Interviewer: How does an antibody grip a site that combines exposed strand backbone, aromatic side chains and scattered charges? That is the problem posed by this YugN family protein from Sporosarcina.

The target sequence: MDFINTGLEDISVTFPIAKEVAAKYDLVLAGQWDYERVTFDKKYTVAEGIYYLRVYAITPGGDIGSNDAVLEFITPQLGKHYYPHGVEYGEDEFYPPFVVNDCKKTIAAFVKDLQAVNLK

The starting Fv: VH: QVQLQQSGPEVVKPGASVKMSCKASGYTITEVAMHWVRQKPGQGLDWIGYIDLKNALIDYDEKFKGKATLTSDTSTSTAYMELSSLRSEDTAVYYCARDGDYDKDEGGFFYWGQGTLVTVSS VL: DIVMTQSPDSLAVSLGERVTMNCKSSQSLFDSYYNKNALAWYQQKPGQSPKLLIYWASTRASGVPDRFSGSGSGTDFTLTISSVQAEDVAVYYCQQNQLPLTFGGGTKLEIK

Predicted starting complex, target first:
């Protein structure tokens, strides 16, 4: 499930600021990162399974090695984790309504806090 | 050919931190998850958490949140676990263990390191 | 968390005897994605790392002798050794393979 029109894609901030603000909303730095992305995750453990709100950011020009990197966000996703297969993001997957609502609130609060320090 | 070589034993005082390593060879560390398991002297196995670089996932058992920190260095094919605020009850052997191949639907820890003994002594 | 309970805590048998040991989970281990039960068995010999024997409840890992077999479904699982050998002296652990992963307390096998 993609979350469009959140205002997040209009945000650009430094990596340390993004990490600090993300922590307020239980968005924690995921694995090391792929070559072009940093991911912040909020985990939901519910009766239907394990779900992740995934907030992605990239560095313009692909400079991922610097803590001073300026991040630009891309469309965040909600997916269901099927261990060990992976995470499924399809529209035909079941997403509990209370999880979806919490994701929307989390993204909105995150965007609101980042607007005060937005480099754009 | 898959091998997991862990760092040597550690002896530390209460309150200290340790960072141990698990060097992987025979596969690409971004292909499957690496798990960490604790075994206290004469006791069973406790799952600590895992890092899955393919899916960019990290998670911990609740009792190790804030205690254990998992990281990886893909340039050296090495997984790390840091344990903080050590107490005498943290004295244990700590294993790294790798999942089987996802392409083969292998659902278990097929490869284990030799273990790292951490001794917390006043 | 899924609680895994193994029984017995220990057993002693003669060489060549058939051995069974049990593992019970606090909830079903059936995985609807794989259509299999997410249950593994490990052998740990003294001073060694654990070794995977069985995964998906009944699939023998490569290189594991045919005398080892796993069975069961839902919440009740069994490891069987058809004819115990001297090298089978170990502690055997079951593990449920759904996050967060949990192990049973172990069954210690000894030779009389």
């Amino acid at each position: 499930m993609d979350f469009i029109n959140t205002g997040l894609e209009d945000i650009s901030v430094t990596f340390p600021i993004a990490k600090e603000v993300a922590a307020k909303y239980d968005l924690v730095l995921a694995g090391q990162w792929d070559y072009e992305r940093v991911t912040f995750d909020k985990k939901y453990t519910v009766a239907e399974g394990i779900y992740y709100l995934r907030v992605y950011a990239i560095t313009p020009g692909g400079d991922i090695g610097s803590n001073d990197a300026v991040l630009e966000f891309i469309t965040p996703q909600l997916g269901k984790h099927y261990y060990p297969h992976g995470v499924e993001y399809g529209e035909d997957e079941f997403y509990p309504p209370f999880v979806v609502n919490d994701c929307k609130k989390t993204i909105a609060a995150f965007v609101k806090d980042l607007q005060a320090v937005n480099l754009k | 050919q898959v091998q997991l070589q862990q760092s040597g034993p550690e002896v530390v005082k209460p309150g200290a931190s340790v960072k141990m390593s698990c060097k992987a060879s025979g596969y690409t560390i971004t292909e499957v998850a690496m798990h960490w398991v604790r075994q206290k002297p004469g006791q069973g196995l406790d799952w600590i958490g895992y890092i899955d670089l393919k899916n960019a996932l990290i998670d911990y058992d609740e009792k190790f949140k804030g205690k254990a920190t998992l990281t990886s260095d893909t340039s050296t094919s090495t997984a790390y676990m840091e344990l903080s605020s050590l107490r005498s009850e943290d004295t244990a052997v700590y294993y790294c263990a790798r999942d089987g191949d996802y392409d083969k639907d292998e659902g278990g820890f097929f490869y284990w390191g030799q273990g790292t003994l951490v001794t917390v002594s006043s | 968390d899924i609680v895994m309970t193994q029984s017995p805590d220990s057993l002693a048998v003669s060489l060549g005897e058939r051995v069974t040991m049990n593992c019970k989970s606090s909830q079903s281990l059936f995985d609807s994605y794989y259509n299999k039960n997410a249950l593994a068995w490990y052998q740990q010999k003294p001073g060694q790392s654990p070794k995977l024997l069985i995964y998906w409840a009944s699939t023998r890992a490569s290189g594991v002798p045919d005398r080892f077999s796993g069975s069961g479904s839902g919440t009740d699982f069994t490891l069987t050794i058809s004819s115990v050998q001297a090298e089978d002296v170990a502690v055997y652990y079951c593990q449920q393979n759904q996050l967060p992963l949990t192990f049973g307390g172990g069954t210690k096998l000894e030779i009389k």

Designer: It has to match both shape and hydrogen bonding. Here CDR-H2 lies against the target's strands, while other loops surround a tyrosine-bearing loop. All structures and binding effects are a model's estimates, not measurements. Numbering is sequential along each chain; H: and L: mark heavy and light, and target residues have no prefix.

Interviewer: H:Leu53 rests on Gln32, and H:Leu57 on Tyr52, His81 and Val87. How would you categorise H:L53F/H:L57H?

Designer: Strongly affinity-reducing, by prediction. No reliable binding arrangement emerges. Polar histidine may suit leucine's largely hydrophobic patch poorly, though phenylalanine could share the blame.

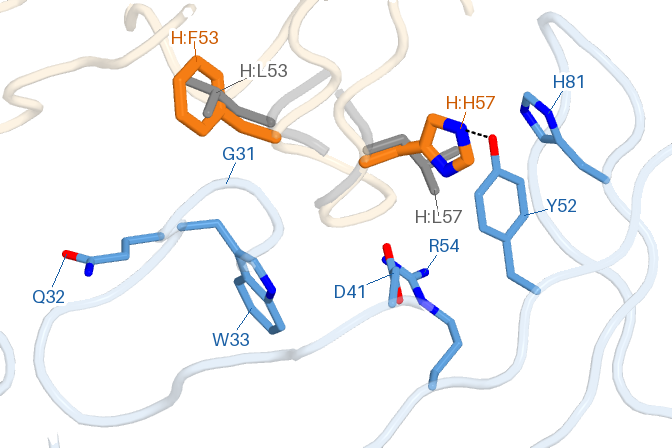
H:L53F/H:L57H near Gln32, Tyr52 and His81, with old side chains gray, new ones orange and target residues blue. Each close-up shows one of several predicted models, with close polar atoms joined by dashes; only those that persist from model to model count as bonds in the text.

Interviewer: In CDR-L1, L:Tyr33 contacts Tyr82 and L:Tyr34 contacts Pro84; both hydrogen-bond to His85. Would L:Y33N/L:Y34R be preferred over the running best?

Designer: No; neither is predicted to bind better. The replacements only graze the target, while H:Tyr102 gains contact with His85. Both tyrosines seem dispensable, but the starting design stays.

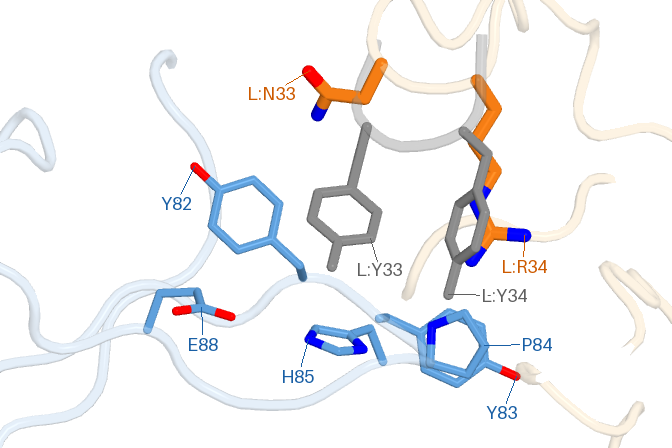
L:Y33N/L:Y34R beside Tyr82, Pro84 and His85.

Interviewer: Is H:L53D/L:Y34P, replacing those same contacts with Gln32, Pro84 and His85, a weaker or stronger partner?

Designer: Apparently neither, in the model. Aspartate finds no lasting contact, proline just brushes His85, and L:Tyr33 loses its hydrogen bond. H:Tyr102 again reaches His85, perhaps compensating.

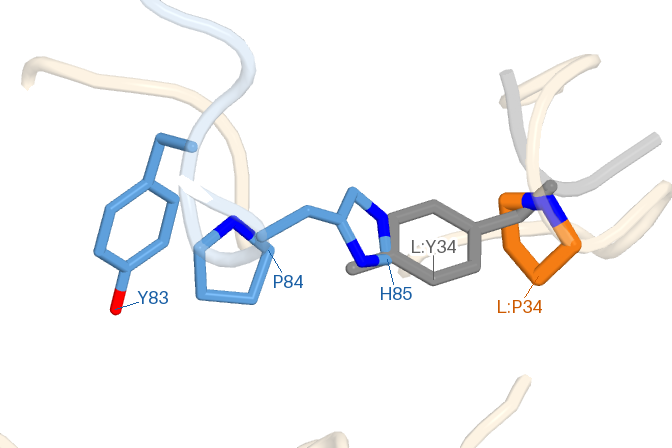
L:Y34P beside Tyr83, Pro84 and His85.

Interviewer: H:Leu57 sits on its Tyr52 patch, and L:Asn97 in CDR-L3 skims Tyr83. Which category fits H:L57Y/L:N97H?

Designer: Affinity-reducing, with a large predicted loss and no credible pose. Tyrosine may be too bulky for leucine's place, though the light-chain substitution is not tested separately.

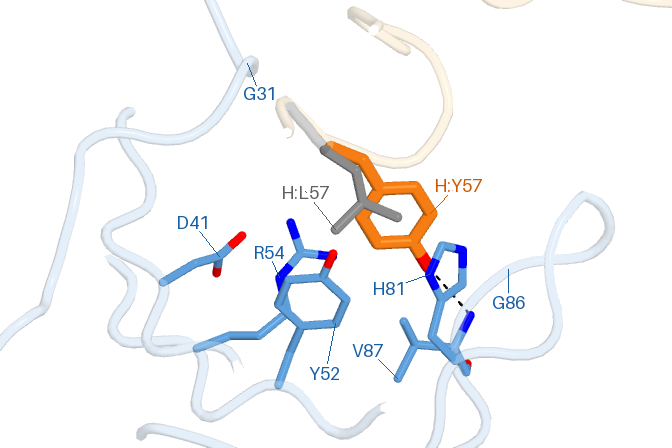
H:L57Y among Tyr52, Arg54, His81 and Val87.

Interviewer: H:Ile51 has no stable target contact, and H:Ile58 lies on Ala30 and Gly31. Would H:I51Y/H:I58Q be preferred?

Designer: Yes, it is predicted to bind better and becomes the running best. H:Tyr51 hydrogen-bonds to Gln32's backbone, while glutamine makes only glancing contact. H:Lys54 gains a backbone hydrogen bond with Trp33, and H:Ala56 settles against Gly31 and Trp33. Tyrosine's longer reach plausibly helps secure CDR-H2.

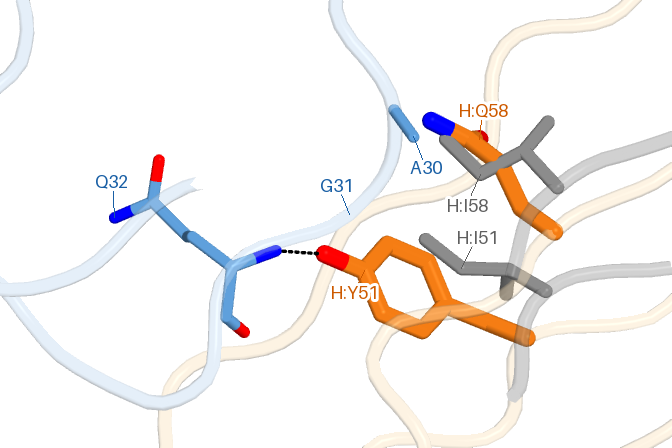
H:I51Y/H:I58Q along Ala30, Gly31 and Gln32.

Interviewer: H:Asp59 forms a salt bridge with Lys43, and L:Tyr33 contacts Tyr82 and His85. Is H:D59Y/L:Y33L weaker or stronger?

Designer: Much weaker, the model suggests, with no dependable pose. Since L:Tyr33 tolerates asparagine, I suspect the loss of the negative charge facing Lys43.

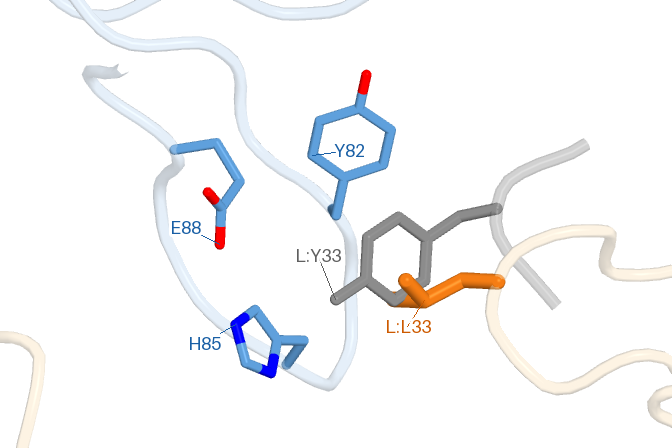
L:Y33L near Tyr82, His85 and Glu88.

Interviewer: H:Gly107 in CDR-H3 makes no lasting contact, and L:Leu101 in CDR-L3 hardly reaches Tyr83. How do you classify H:G107L/L:L101F?

Designer: Affinity-enhancing, as predicted, so both substitutions carry forward. Leucine meets Pro84 and phenylalanine packs against Tyr83, although H:Lys54 and L:Tyr33 lose hydrogen bonds. Larger hydrophobic side chains probably fill space around this loop; their separate contributions are unknown.

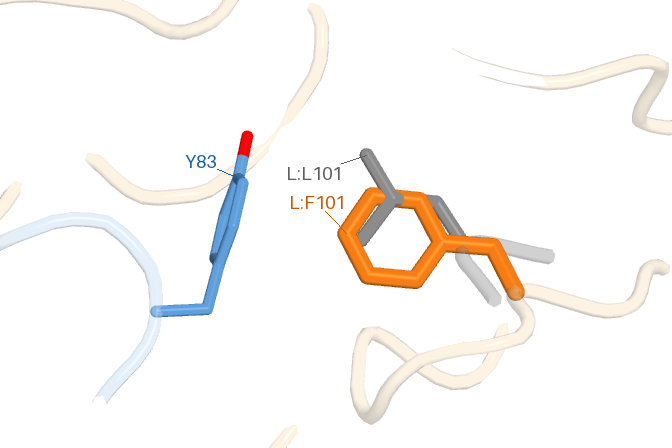
L:L101F beside Tyr83.

Interviewer: H:Leu53 now skims Gln32, while H:Gln58 contacts Ala30 and hydrogen-bonds to the backbone there and at Leu29. Would H:L53H/H:Q58I be preferred?

Designer: Yes, computed binding improves, making this the running best. Histidine packs against Trp33, the restored isoleucine covers Ala30 and Gly31, and H:Lys54 regains its hydrogen bond. H:Lys65 also no longer sits near the like-charged Lys43. Better packing may outweigh glutamine's lost bonds.

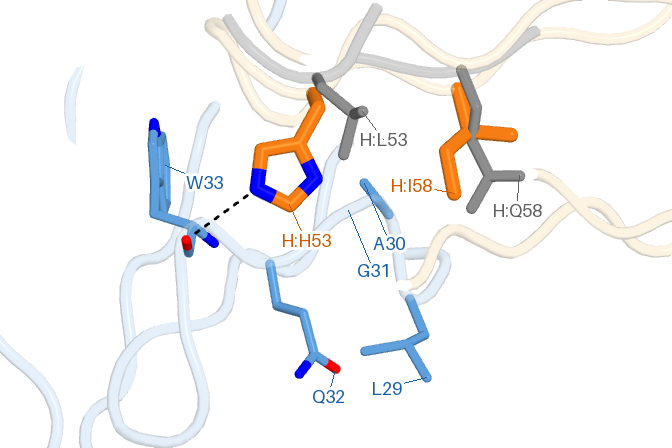
H:L53H/H:Q58I along Ala30, Gly31 and Trp33.

Interviewer: H:Ala56 nestles against Gly31, Gln32 and Trp33, with backbone hydrogen bonds to Gly31 and Arg54. L:Tyr34 bonds to His85. Is H:A56N/L:Y34L weaker or stronger?

Designer: Far weaker, it appears from the prediction. Asparagine keeps the Arg54 bond and adds one to Gln32's backbone, but loses the Gly31 bond and the close packing. Leucine scarcely reaches His85. Because L:Tyr34 tolerates other replacements, crowding at H:56 is the likelier cause.

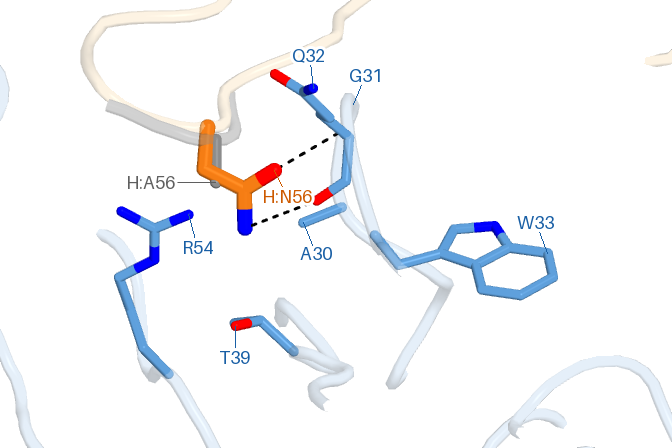
H:A56N near Gly31, Gln32, Trp33 and Arg54.

Interviewer: H:Leu57 now touches Arg54 as well as Tyr52, His81 and Val87; H:Tyr102 rests on Pro84. What is the category for H:L57H/H:Y102V?

Designer: Sharply affinity-reducing in the model, which finds no convincing pose. Histidine at H:57 has this result with two different partners, strengthening the suspicion that it fits badly.

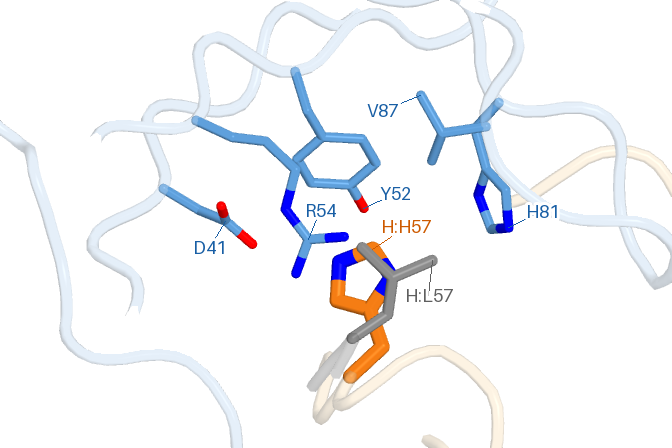
H:L57H among Tyr52, Arg54, His81 and Val87.

Interviewer: Would H:L57D/H:L107F be preferred, replacing the leucines on that patch and on Pro84?

Designer: No, the running best is expected to bind far better, and the mutant has no trustworthy pose. Despite nearby Arg54, aspartate would probably bury a charge close to the target's Asp41. Phenylalanine's effect cannot be separated.

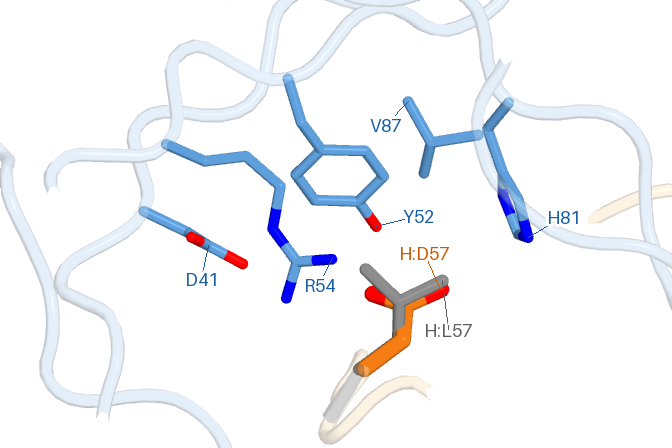
H:L57D, overlaid on the earlier design's pose, near Asp41, Tyr52 and Arg54.

Interviewer: H:Ala56 lies against Gly31 through Trp33, and H:Tyr102 against Pro84. Is H:A56Y/H:Y102I weaker or stronger?

Designer: Weaker, by prediction. Isoleucine still meets Pro84, and the new tyrosine keeps alanine's packing partners, but the Gly31 backbone bond disappears, as does H:Lys54's bond with Trp33. Asparagine at H:56 shows the same losses, suggesting that larger side chains push the backbones apart.

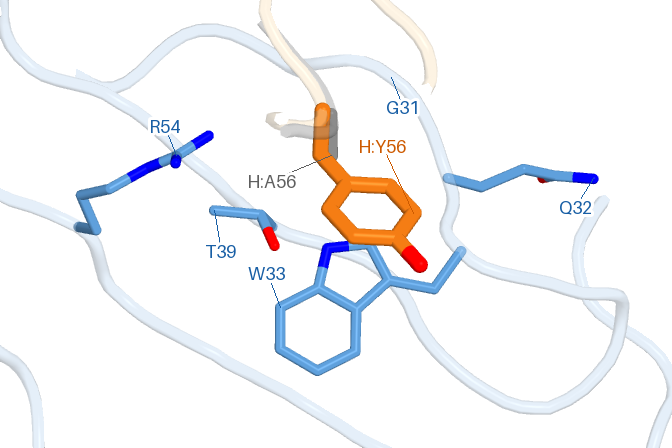
H:A56Y against Gly31, Gln32 and Trp33.

Interviewer: H:Tyr51 contacts Gly31 and bonds to Gln32's backbone; L:Tyr33 leans on His85. How would you categorise H:Y51E/L:Y33F?

Designer: Affinity-reducing, by a wide computed margin. Phenylalanine preserves the His85 contact, but glutamate holds nothing, and both H:Ala56's grip on Gly31 and H:Lys54's bond with Trp33 go. The tyrosine at H:51 may brace its neighbours.

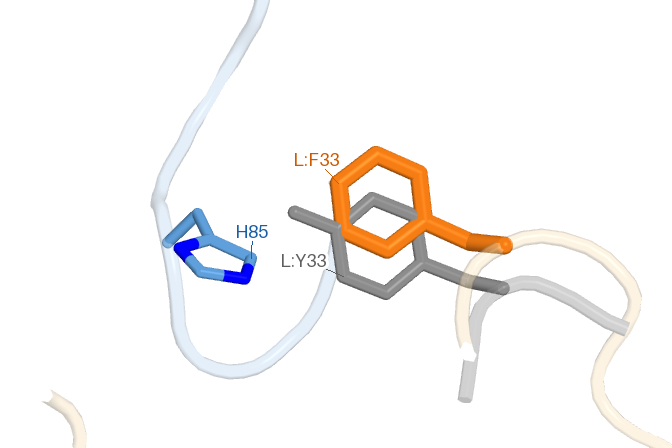
L:Y33F beside His85.

Interviewer: H:Asn55 touches Gly86 and makes a backbone hydrogen bond with Arg54. Would H:Y51I/H:N55Q, which also replaces the tyrosine on Gly31 and Gln32, be preferred?

Designer: No, predicted binding favors the running best. Glutamine keeps asparagine's contacts, whereas isoleucine fails to engage the target. That points to the missing tyrosine, without isolating it.

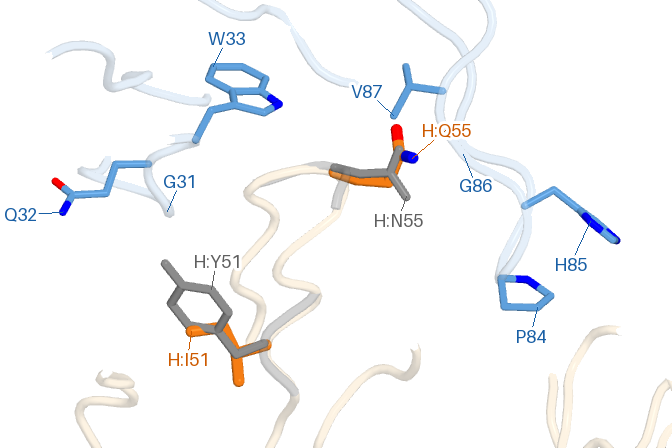
H:Y51I/H:N55Q near Gly31, Gln32 and Gly86.

Interviewer: H:Asp99 in CDR-H3 hydrogen-bonds to Tyr83, and H:Leu57 spans Tyr52, Arg54, His81 and Val87. Is H:L57I/H:D99Y weaker or stronger?

Designer: Much weaker, according to the model. Isoleucine retains only Tyr52 and His81, while tyrosine packs against Tyr83 without the hydrogen bond. Altered branching, the lost polar partner or both could be responsible.

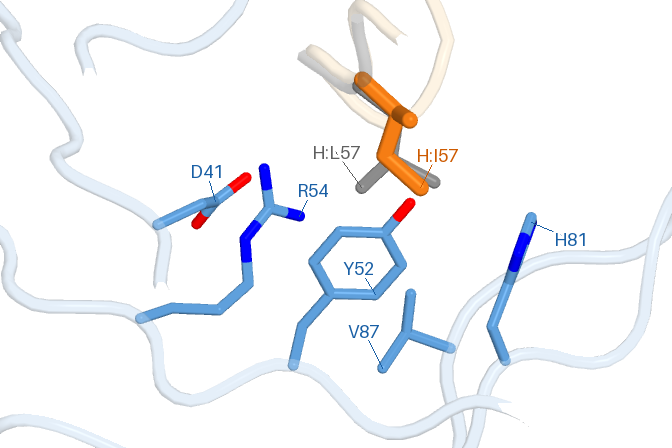
H:L57I among Tyr52, Arg54, His81 and Val87.

Interviewer: Which design comes out best overall?

Designer: The one carrying H:I51Y/H:L53H/H:G107L/L:L101F, with H:Ile58 restored. It is predicted to bind far better than the start, with a confidently modelled interface.

Its sequence: VH: QVQLQQSGPEVVKPGASVKMSCKASGYTITEVAMHWVRQKPGQGLDWIGYYDHKNALIDYDEKFKGKATLTSDTSTSTAYMELSSLRSEDTAVYYCARDGDYDKDELGFFYWGQGTLVTVSS VL: DIVMTQSPDSLAVSLGERVTMNCKSSQSLFDSYYNKNALAWYQQKPGQSPKLLIYWASTRASGVPDRFSGSGSGTDFTLTISSVQAEDVAVYYCQQNQLPFTFGGGTKLEIK

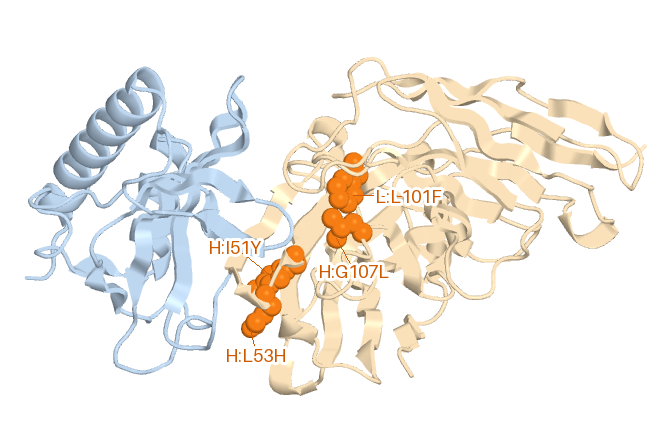
The final complex, with the target pale blue, the binder pale orange and side chains differing from the start as orange spheres.

Interviewer: What does this target want from a binder?

Designer: The predictions favor CDR-H2 lying snugly along Ala30 through Trp33: tyrosine at H:51 reaching the backbone, histidine at H:53 against Trp33, a small alanine at H:56 and hydrophobic isoleucine at H:58. They favor leucine at H:57 on the Tyr52 patch and an acidic H:59 opposite Lys43.

Around Tyr83, they favor hydrogen bonds from H:His35 and H:Asp99, with packing from H:Tyr50, L:Leu99 and L:Phe101, while H:Tyr102 and H:Leu107 cover Pro84. The CDR-L1 tyrosines look more negotiable.

The substitutions to avoid appear to be those enlarging H:56, replacing H:Leu57 even with isoleucine, or removing H:Tyr51, H:Asp59 or H:Asp99. Because every mutant pairs two substitutions, each of these preferences remains an inference.